Mutating a minibinder against a branched-chain alpha-keto acid dehydrogenase subunit

The target is the beta subunit of the E1 component of bacterial branched-chain alpha-keto acid dehydrogenase.

Target sequence: MADQLHIEPLASPIASVESTLVDAVNLALHHEMARDKRVVLLGEDVGDNGGVFRATVGLKERFGLKRVIDTPLAEALIGGVAVGMATQGLRPIAEFQFQGFVFPAMEHIICHAARMRNRTRGRLSCPIVFRAPFGGGIHAPEHHSESVEALFAHIPGLRVVIPSSPQRAYGLLLSAIRCNDPVMFFEPKRIYRTVKSNVVDNGEALPLDTCYTLRKGRDLT

Starting binder sequence: DDDDDEEELERLFVRFFQEGMRRAVREARANGDDDVDVLIDIEYKVYQKLRRIIRRYRRRRRRRRRQ

A model of the two together, with the target as the first chain:
């Protein structure tokens, strides 16, 4: 029954937009925050400034300052605040401005968010999306010993997603936000603005299980 | 040892935020207020209270350089 992913014809052709990766992330965030009031965005300068890469532009204007929260500090604070929100019924999306900013938050990501179901015997989950820019490219030799995604991919209870195109970033981010377990959503900086593809802004999520196929291929090498 | 003080401040902020959220939500639910809008209002108020405390603390640290 669900073998064909339950795909329906497009409801509106006008929802198709030629988009960069940053645009696709922005479209997905707008869509999901309109769909689910529990979704709350937090990070440094994510409000009026729209984030360091402008991925969160317009969200504060549209959804208000209670749902788009500028944090005064980085890394560990963002992670711990997100856990506090998630355990009480919200669905936070935490933005780190740089890939390296995830390290100070690792205690909250690894020890709390990723382990919450096991620690509480299923009573609590941490539906958090951790968004971070992804370094100088997957195939860059000087970054191989610093493969942060490989570190996180070995953590039980945590999913790692690295979209390869704007179209896939839209659907995968929707799935990440709707996922009841924490997701690390790494956004390749090299293609933030250089790759464009048509994105259908119809709220249709891509299966996260499809990510395993993309990760195995790593076609960017 | 300003780096250690900053790390401790961040840990305390997180701890108080998580506890503040848990306590305020528990009280709201005890009063029958379990709507999503109430959750959003609580997280905003708890966060802003703690953010203001952090800003005051940091202003005081900067002024102490005159001593």

All structures and binding outcomes here are computed, and none has been checked by experiment.

Following mutation of phenylalanine 17 to glutamate and arginine 22 to tyrosine, the binder is predicted to bind far less tightly than the starting design. Phe17, on the binder's first helix, originally lies against target Val81, Gly84 and Met85, while Arg22 only grazes target Gln88. The variant has no reliable bound position. Burying a charge on that nonpolar patch is the likelier cause, though the mutations are not tested separately.

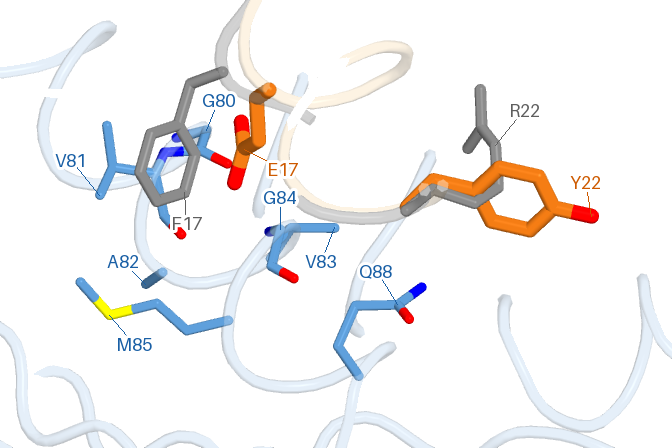
Phenylalanine 17 to glutamate and arginine 22 to tyrosine, overlaid on the earlier pose, with old side chains gray, new ones orange, and target residues including Val81, Met85 and Gln88 blue. Here and below, any dashes link polar atoms that lie close in one sampled model; the text follows the consensus of the predictions, so the two can differ.

The variant with glutamate 6 to valine and valine 36 to aspartate is expected to bind much less strongly. Binder Glu6 has no lasting contact to lose, whereas Val36, on the second helix, rests against target Lys37 and Arg38. The model cannot place the variant with confidence, and suspicion falls mainly on position 36.

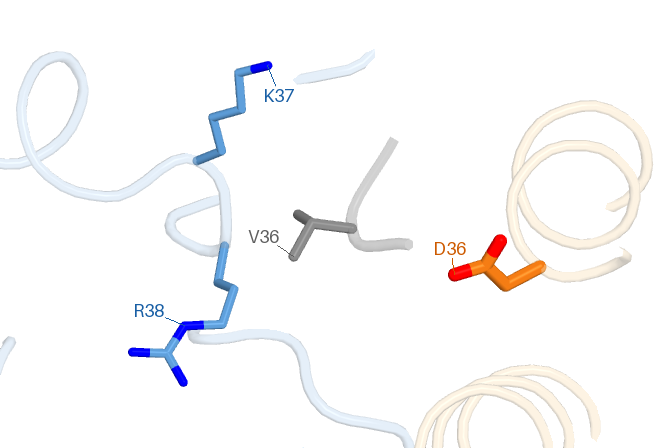
Valine 36 to aspartate, overlaid on the earlier pose beside target Lys37 and Arg38.

After mutation of phenylalanine 13 to tyrosine, modeled binding is much looser. Binder Phe13 sits against target Leu77 and Val81, and one added hydroxyl leaves the complex without a dependable arrangement. These aliphatic neighbors may offer the hydroxyl neither room nor a hydrogen-bond partner.

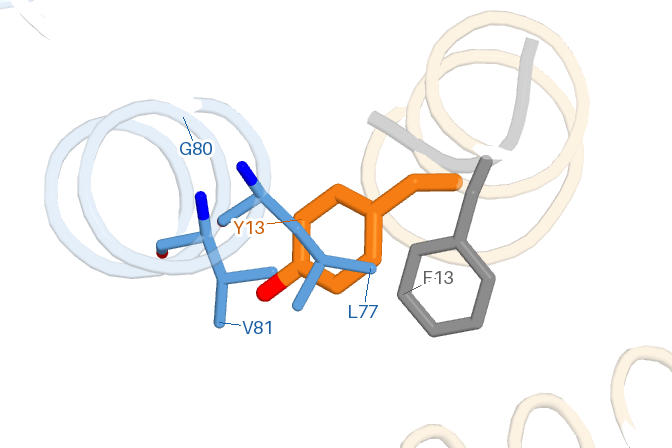
Phenylalanine 13 to tyrosine, overlaid on the earlier pose near target Leu77, Gly80 and Val81.

The design with phenylalanine 17 to tyrosine and tyrosine 47 to leucine loses a great deal of predicted affinity. It alters both the ring over target Val81, Gly84 and Met85 and the ring against target Ile69, Thr71 and Val81. No clear binding mode remains, and this design alone cannot apportion the blame.

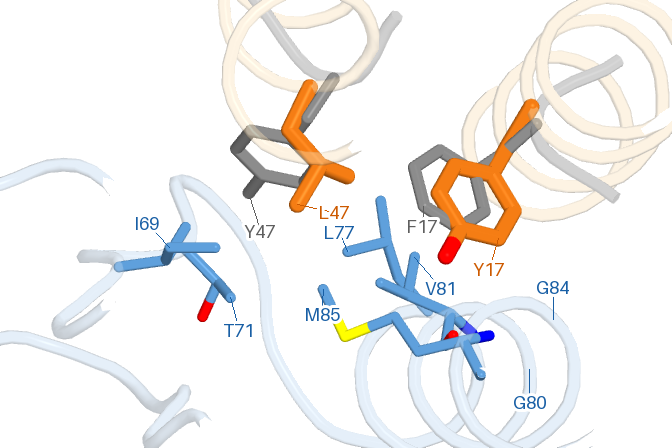
Phenylalanine 17 to tyrosine and tyrosine 47 to leucine, overlaid on the earlier pose near target Ile69, Val81 and Met85.

Here is what valine 36 to aspartate does alone: it sharply lowers predicted affinity. The binder again fails to settle on the target, so this mutation suffices to account for the earlier paired loss. An acid might seem suited to target Lys37 and Arg38, but valine probably uses the hydrocarbon parts of those residues, which aspartate covers poorly.

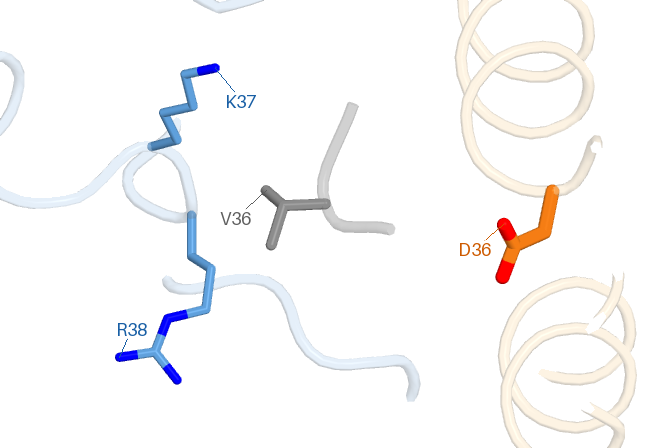
Valine 36 to aspartate alone, overlaid on the earlier pose beside target Lys37 and Arg38.

Following mutation of methionine 21 to tryptophan and aspartate 41 to lysine, the binder is expected to hold the target far less tightly. Binder Met21 leans on target Gln88, and binder Asp41 forms a salt bridge with target Lys66. The variant's placement is uncertain. Crowding by the indole, repulsion between the lysines, or both could be responsible. The starting design remains the running best.

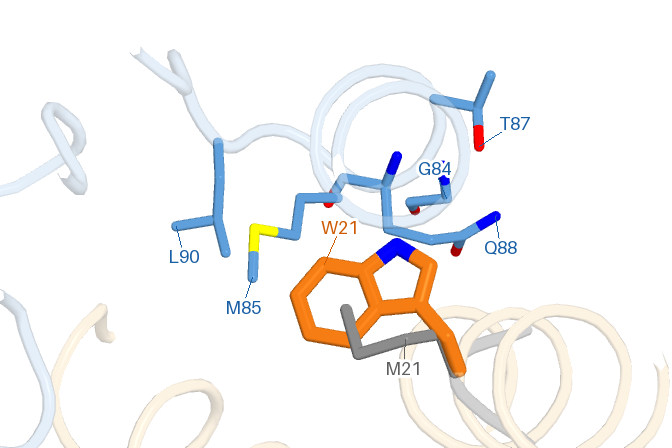
Methionine 21 to tryptophan, overlaid on the earlier pose near target Met85, Gln88 and Leu90.

The glutamate 6 to aspartate variant is predicted to bind more strongly. The side chain shortens by a methylene and keeps its charge. Neither version touches the target consistently, so the contacts do not explain the gain. This design becomes the running best.

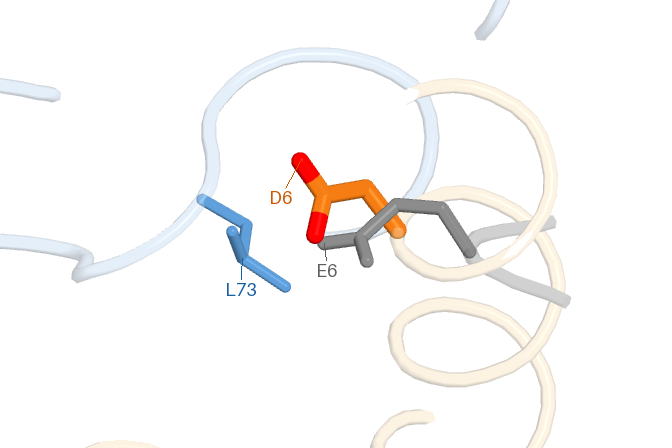
Glutamate 6 to aspartate, shown with target Leu73.

After mutation of tyrosine 47 to leucine, modeled binding is tighter. In the running best, Tyr47 touches target Ile69, Thr71, Pro72 and Val81 and hydrogen-bonds to the Asp70 backbone. Leucine keeps only Ile69, and binder Phe13 also loses touch with target Val81, so the contacts give no evident reason for the improvement. The result does suggest that tyrosine at position 17 drove the earlier paired loss. Leu47 is carried forward with Asp6.

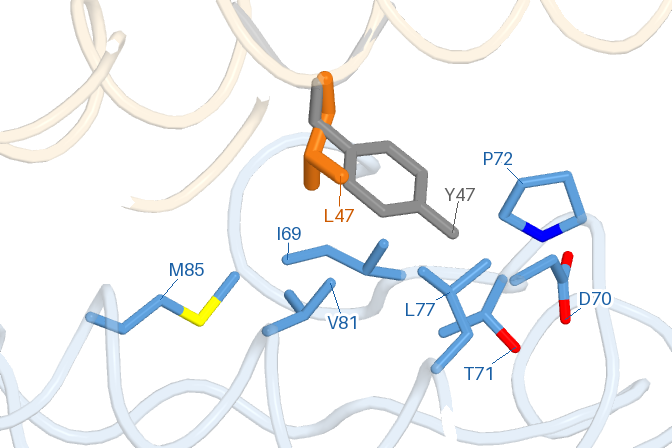
Tyrosine 47 to leucine among target Ile69, Asp70, Thr71, Pro72 and Val81.

The design with leucine 39 to threonine and arginine 51 to lysine loses much of its predicted affinity. Binder Leu39 covers target Gln88, Gly89 and Leu90, while binder Arg51 hydrogen-bonds to the backbone of target Asp70 and lies against Pro72. No convincing complex forms afterward. Threonine offers less nonpolar surface and lysine has less reach, and either could matter.

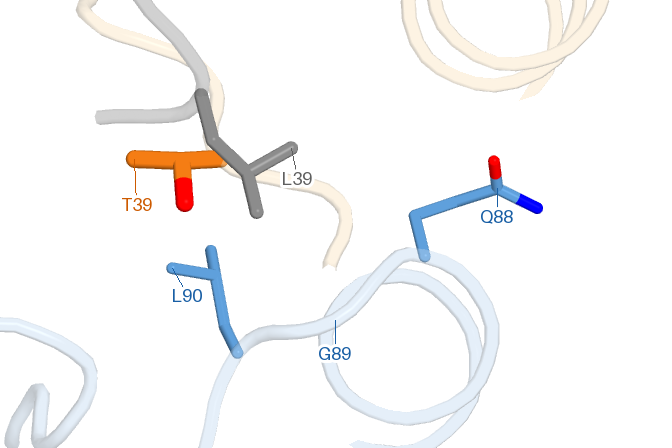
Leucine 39 to threonine, overlaid on the earlier pose beside target Gln88, Gly89 and Leu90.

Here is what valine 14 to serine and glutamate 43 to tryptophan do together: they greatly lower computed affinity. Serine gives up valine's contacts with target Leu77, Gly80 and His108. Tryptophan keeps glutamate's contacts with target Met85 and Leu90, and trades Ile69 for Val81 and Gly84. Binder Phe13, Ile40 and Tyr44 pick up contacts, but Phe17 loses target Met85, and binder Gln18 and Arg29 lose their hydrogen bonds to the target backbone at Gly80 and Gln88. The new packing apparently cannot repay those losses, though neither mutation is isolated.

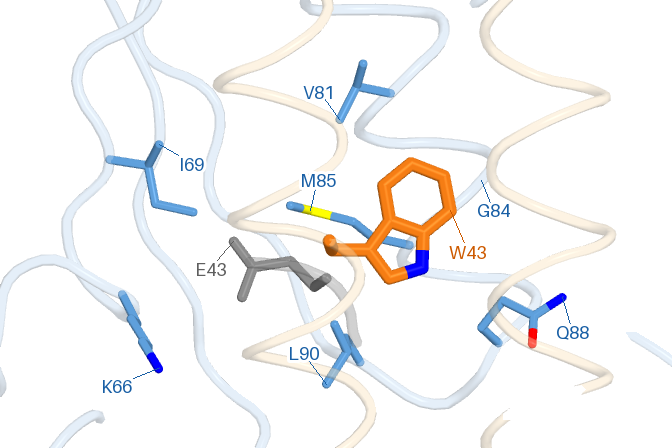
Glutamate 43 to tryptophan among target Ile69, Val81, Gly84, Met85 and Leu90.

Following mutation of phenylalanine 16 to glutamate and leucine 39 to isoleucine, the binder is predicted to bind more tightly. Position 16 has no persistent target contact in either form. Ile39 keeps target Leu90 but leaves Gln88 and Gly89, and binder Phe13 regains target Val81. Glutamate may suit a position outside the interface, or isoleucine may seat the helices better, but the credit belongs to the pair. Both join the running best.

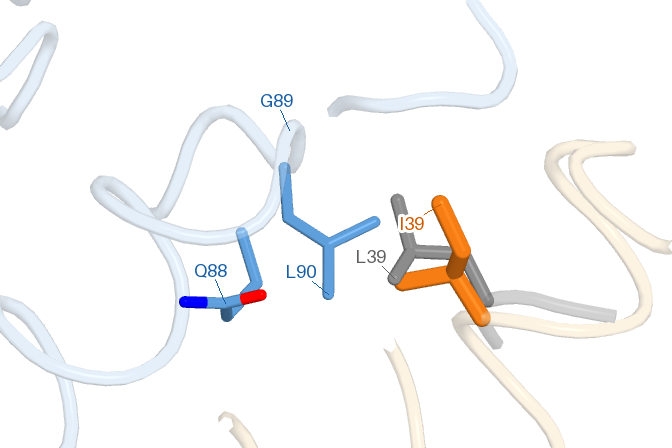
Leucine 39 to isoleucine beside target Gln88, Gly89 and Leu90.

The valine 14 to alanine variant is expected to bind far less strongly. Binder Val14 fits against target Leu77 and Gly80, and with alanine the model finds no trustworthy placement. Glycine leaves a hollow on a helix surface, which valine plausibly fills better than either alanine or serine.

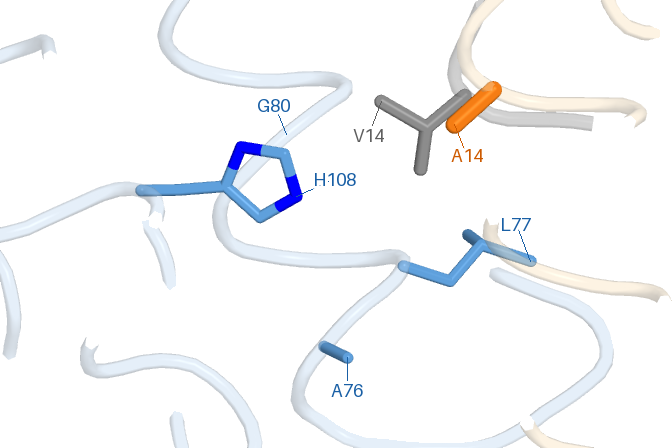
Valine 14 to alanine, overlaid on the earlier pose near target Ala76, Leu77, Gly80 and His108.

After mutation of glutamate 10 to glutamine, modeled binding is about as before. Both side chains lie against target Leu73 and Ala74, suggesting that their similar shape matters more here than charge. The running best keeps Glu10.

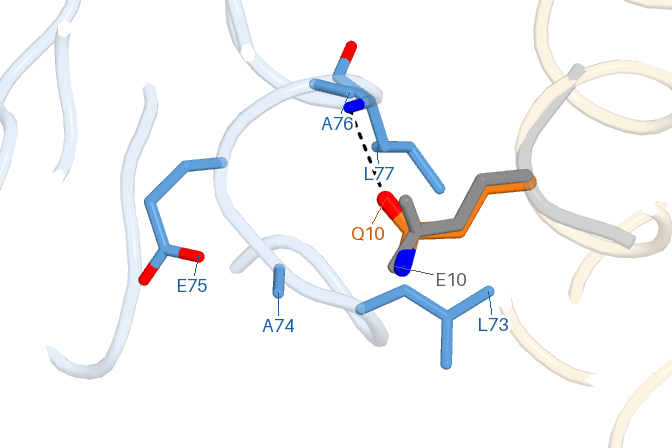
Glutamate 10 to glutamine beside target Leu73 through Leu77.

The glutamate 43 to glutamine variant roughly keeps its predicted affinity. Glutamate touches target Ile69, Met85 and Leu90, while glutamine retains Leu90 and adds a hydrogen bond to the backbone of target Lys66. The exchange appears to be even, and Glu43 stays.

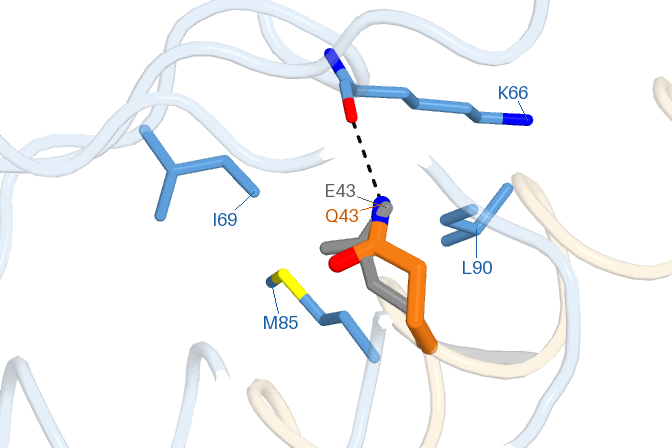
Glutamate 43 to glutamine among target Lys66, Ile69, Met85 and Leu90.

Here is what leucine 47 to asparagine does: it lowers predicted affinity steeply. Leucine rests on target Ile69, whereas the asparagine variant has no well-defined bound position. The small polar amide presumably lacks the nonpolar surface that both leucine and tyrosine supply.

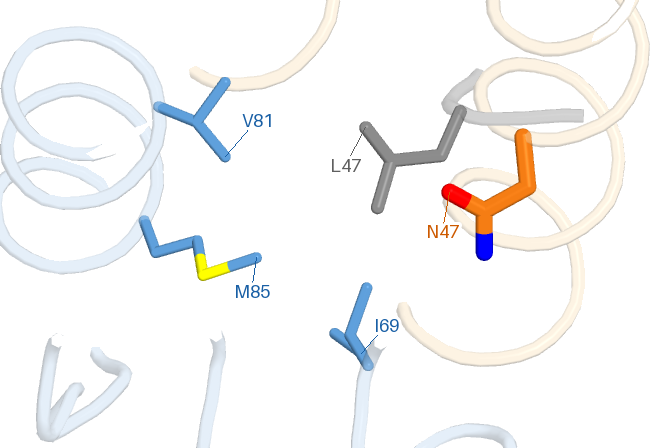
Leucine 47 to asparagine, overlaid on the earlier pose near target Ile69, Val81 and Met85.

Following mutation of aspartate 3 to glutamate, the binder is expected to bind about as tightly as the running best. The charge is conserved, and neither residue engages the target steadily from this end of the first helix. The mutation is not kept.

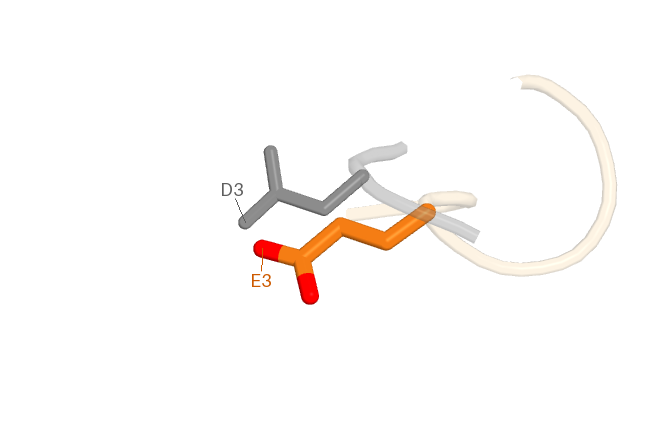
Aspartate 3 to glutamate, with no target residue near enough to draw.

The isoleucine 40 to tyrosine variant is predicted to bind much less strongly. Binder Ile40 nestles against Lys66 and Arg67 in a target loop, and the variant cannot be positioned reliably. A long, rigid ring may not fit that space.

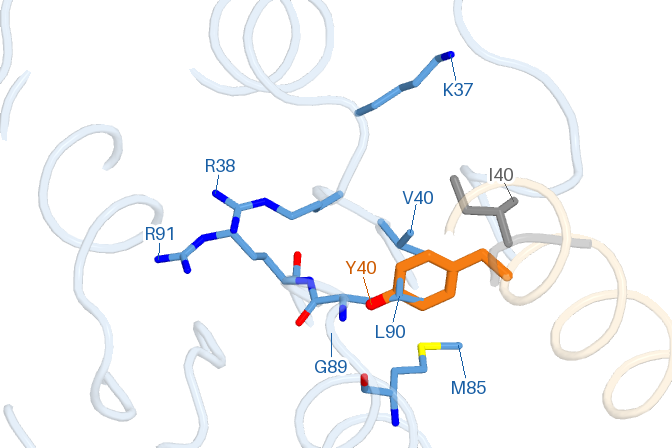
Isoleucine 40 to tyrosine, overlaid on the earlier pose near target Lys37, Arg38, Val40 and Leu90.

The best design overall carries glutamate 6 to aspartate, phenylalanine 16 to glutamate, leucine 39 to isoleucine and tyrosine 47 to leucine. It is predicted to bind far better than the starting design, and its interface is modeled with confidence.

Final binder sequence: DDDDDDEELERLFVREFQEGMRRAVREARANGDDDVDVIIDIEYKVLQKLRRIIRRYRRRRRRRRRQ

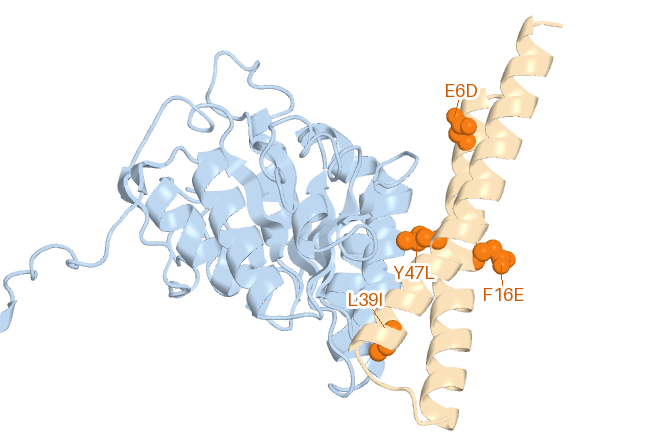
The final complex, with the target pale blue, the binder pale orange and the mutated side chains as orange spheres.

The predictions favor a first helix that presents Phe13, Val14 and Phe17 to the nonpolar target surface of Leu77, Gly80, Val81, Gly84 and Met85. Beside this core, binder Gln18 and Arg29 hydrogen-bond to the target backbone, and Met21 and Val25 cover target Gln88. On the second helix, they favor medium-sized aliphatic residues: Val36 against target Lys37 and Arg38, Ile39 against Leu90, Ile40 against Lys66 and Arg67, and Leu47 against Ile69. The best design also retains salt bridges from binder Asp37 and Asp41 to target Lys37 and Lys66, and the hydrogen bond from binder Arg51 to the target Asp70 backbone, although none is tested alone.

Binder positions 10 and 43 accept either glutamate or glutamine, and position 6 shows that a residue without steady contacts can still shift predicted binding. The predictions argue against adding a hydroxyl to the ring at 13, shrinking 14, placing aspartate at 36 or asparagine at 47, and enlarging 40 to tyrosine. With less certainty, because the evidence comes from paired mutations, they also disfavor polar groups at 17 and 39, tryptophan at 21 or 43, and lysine at 41 or 51.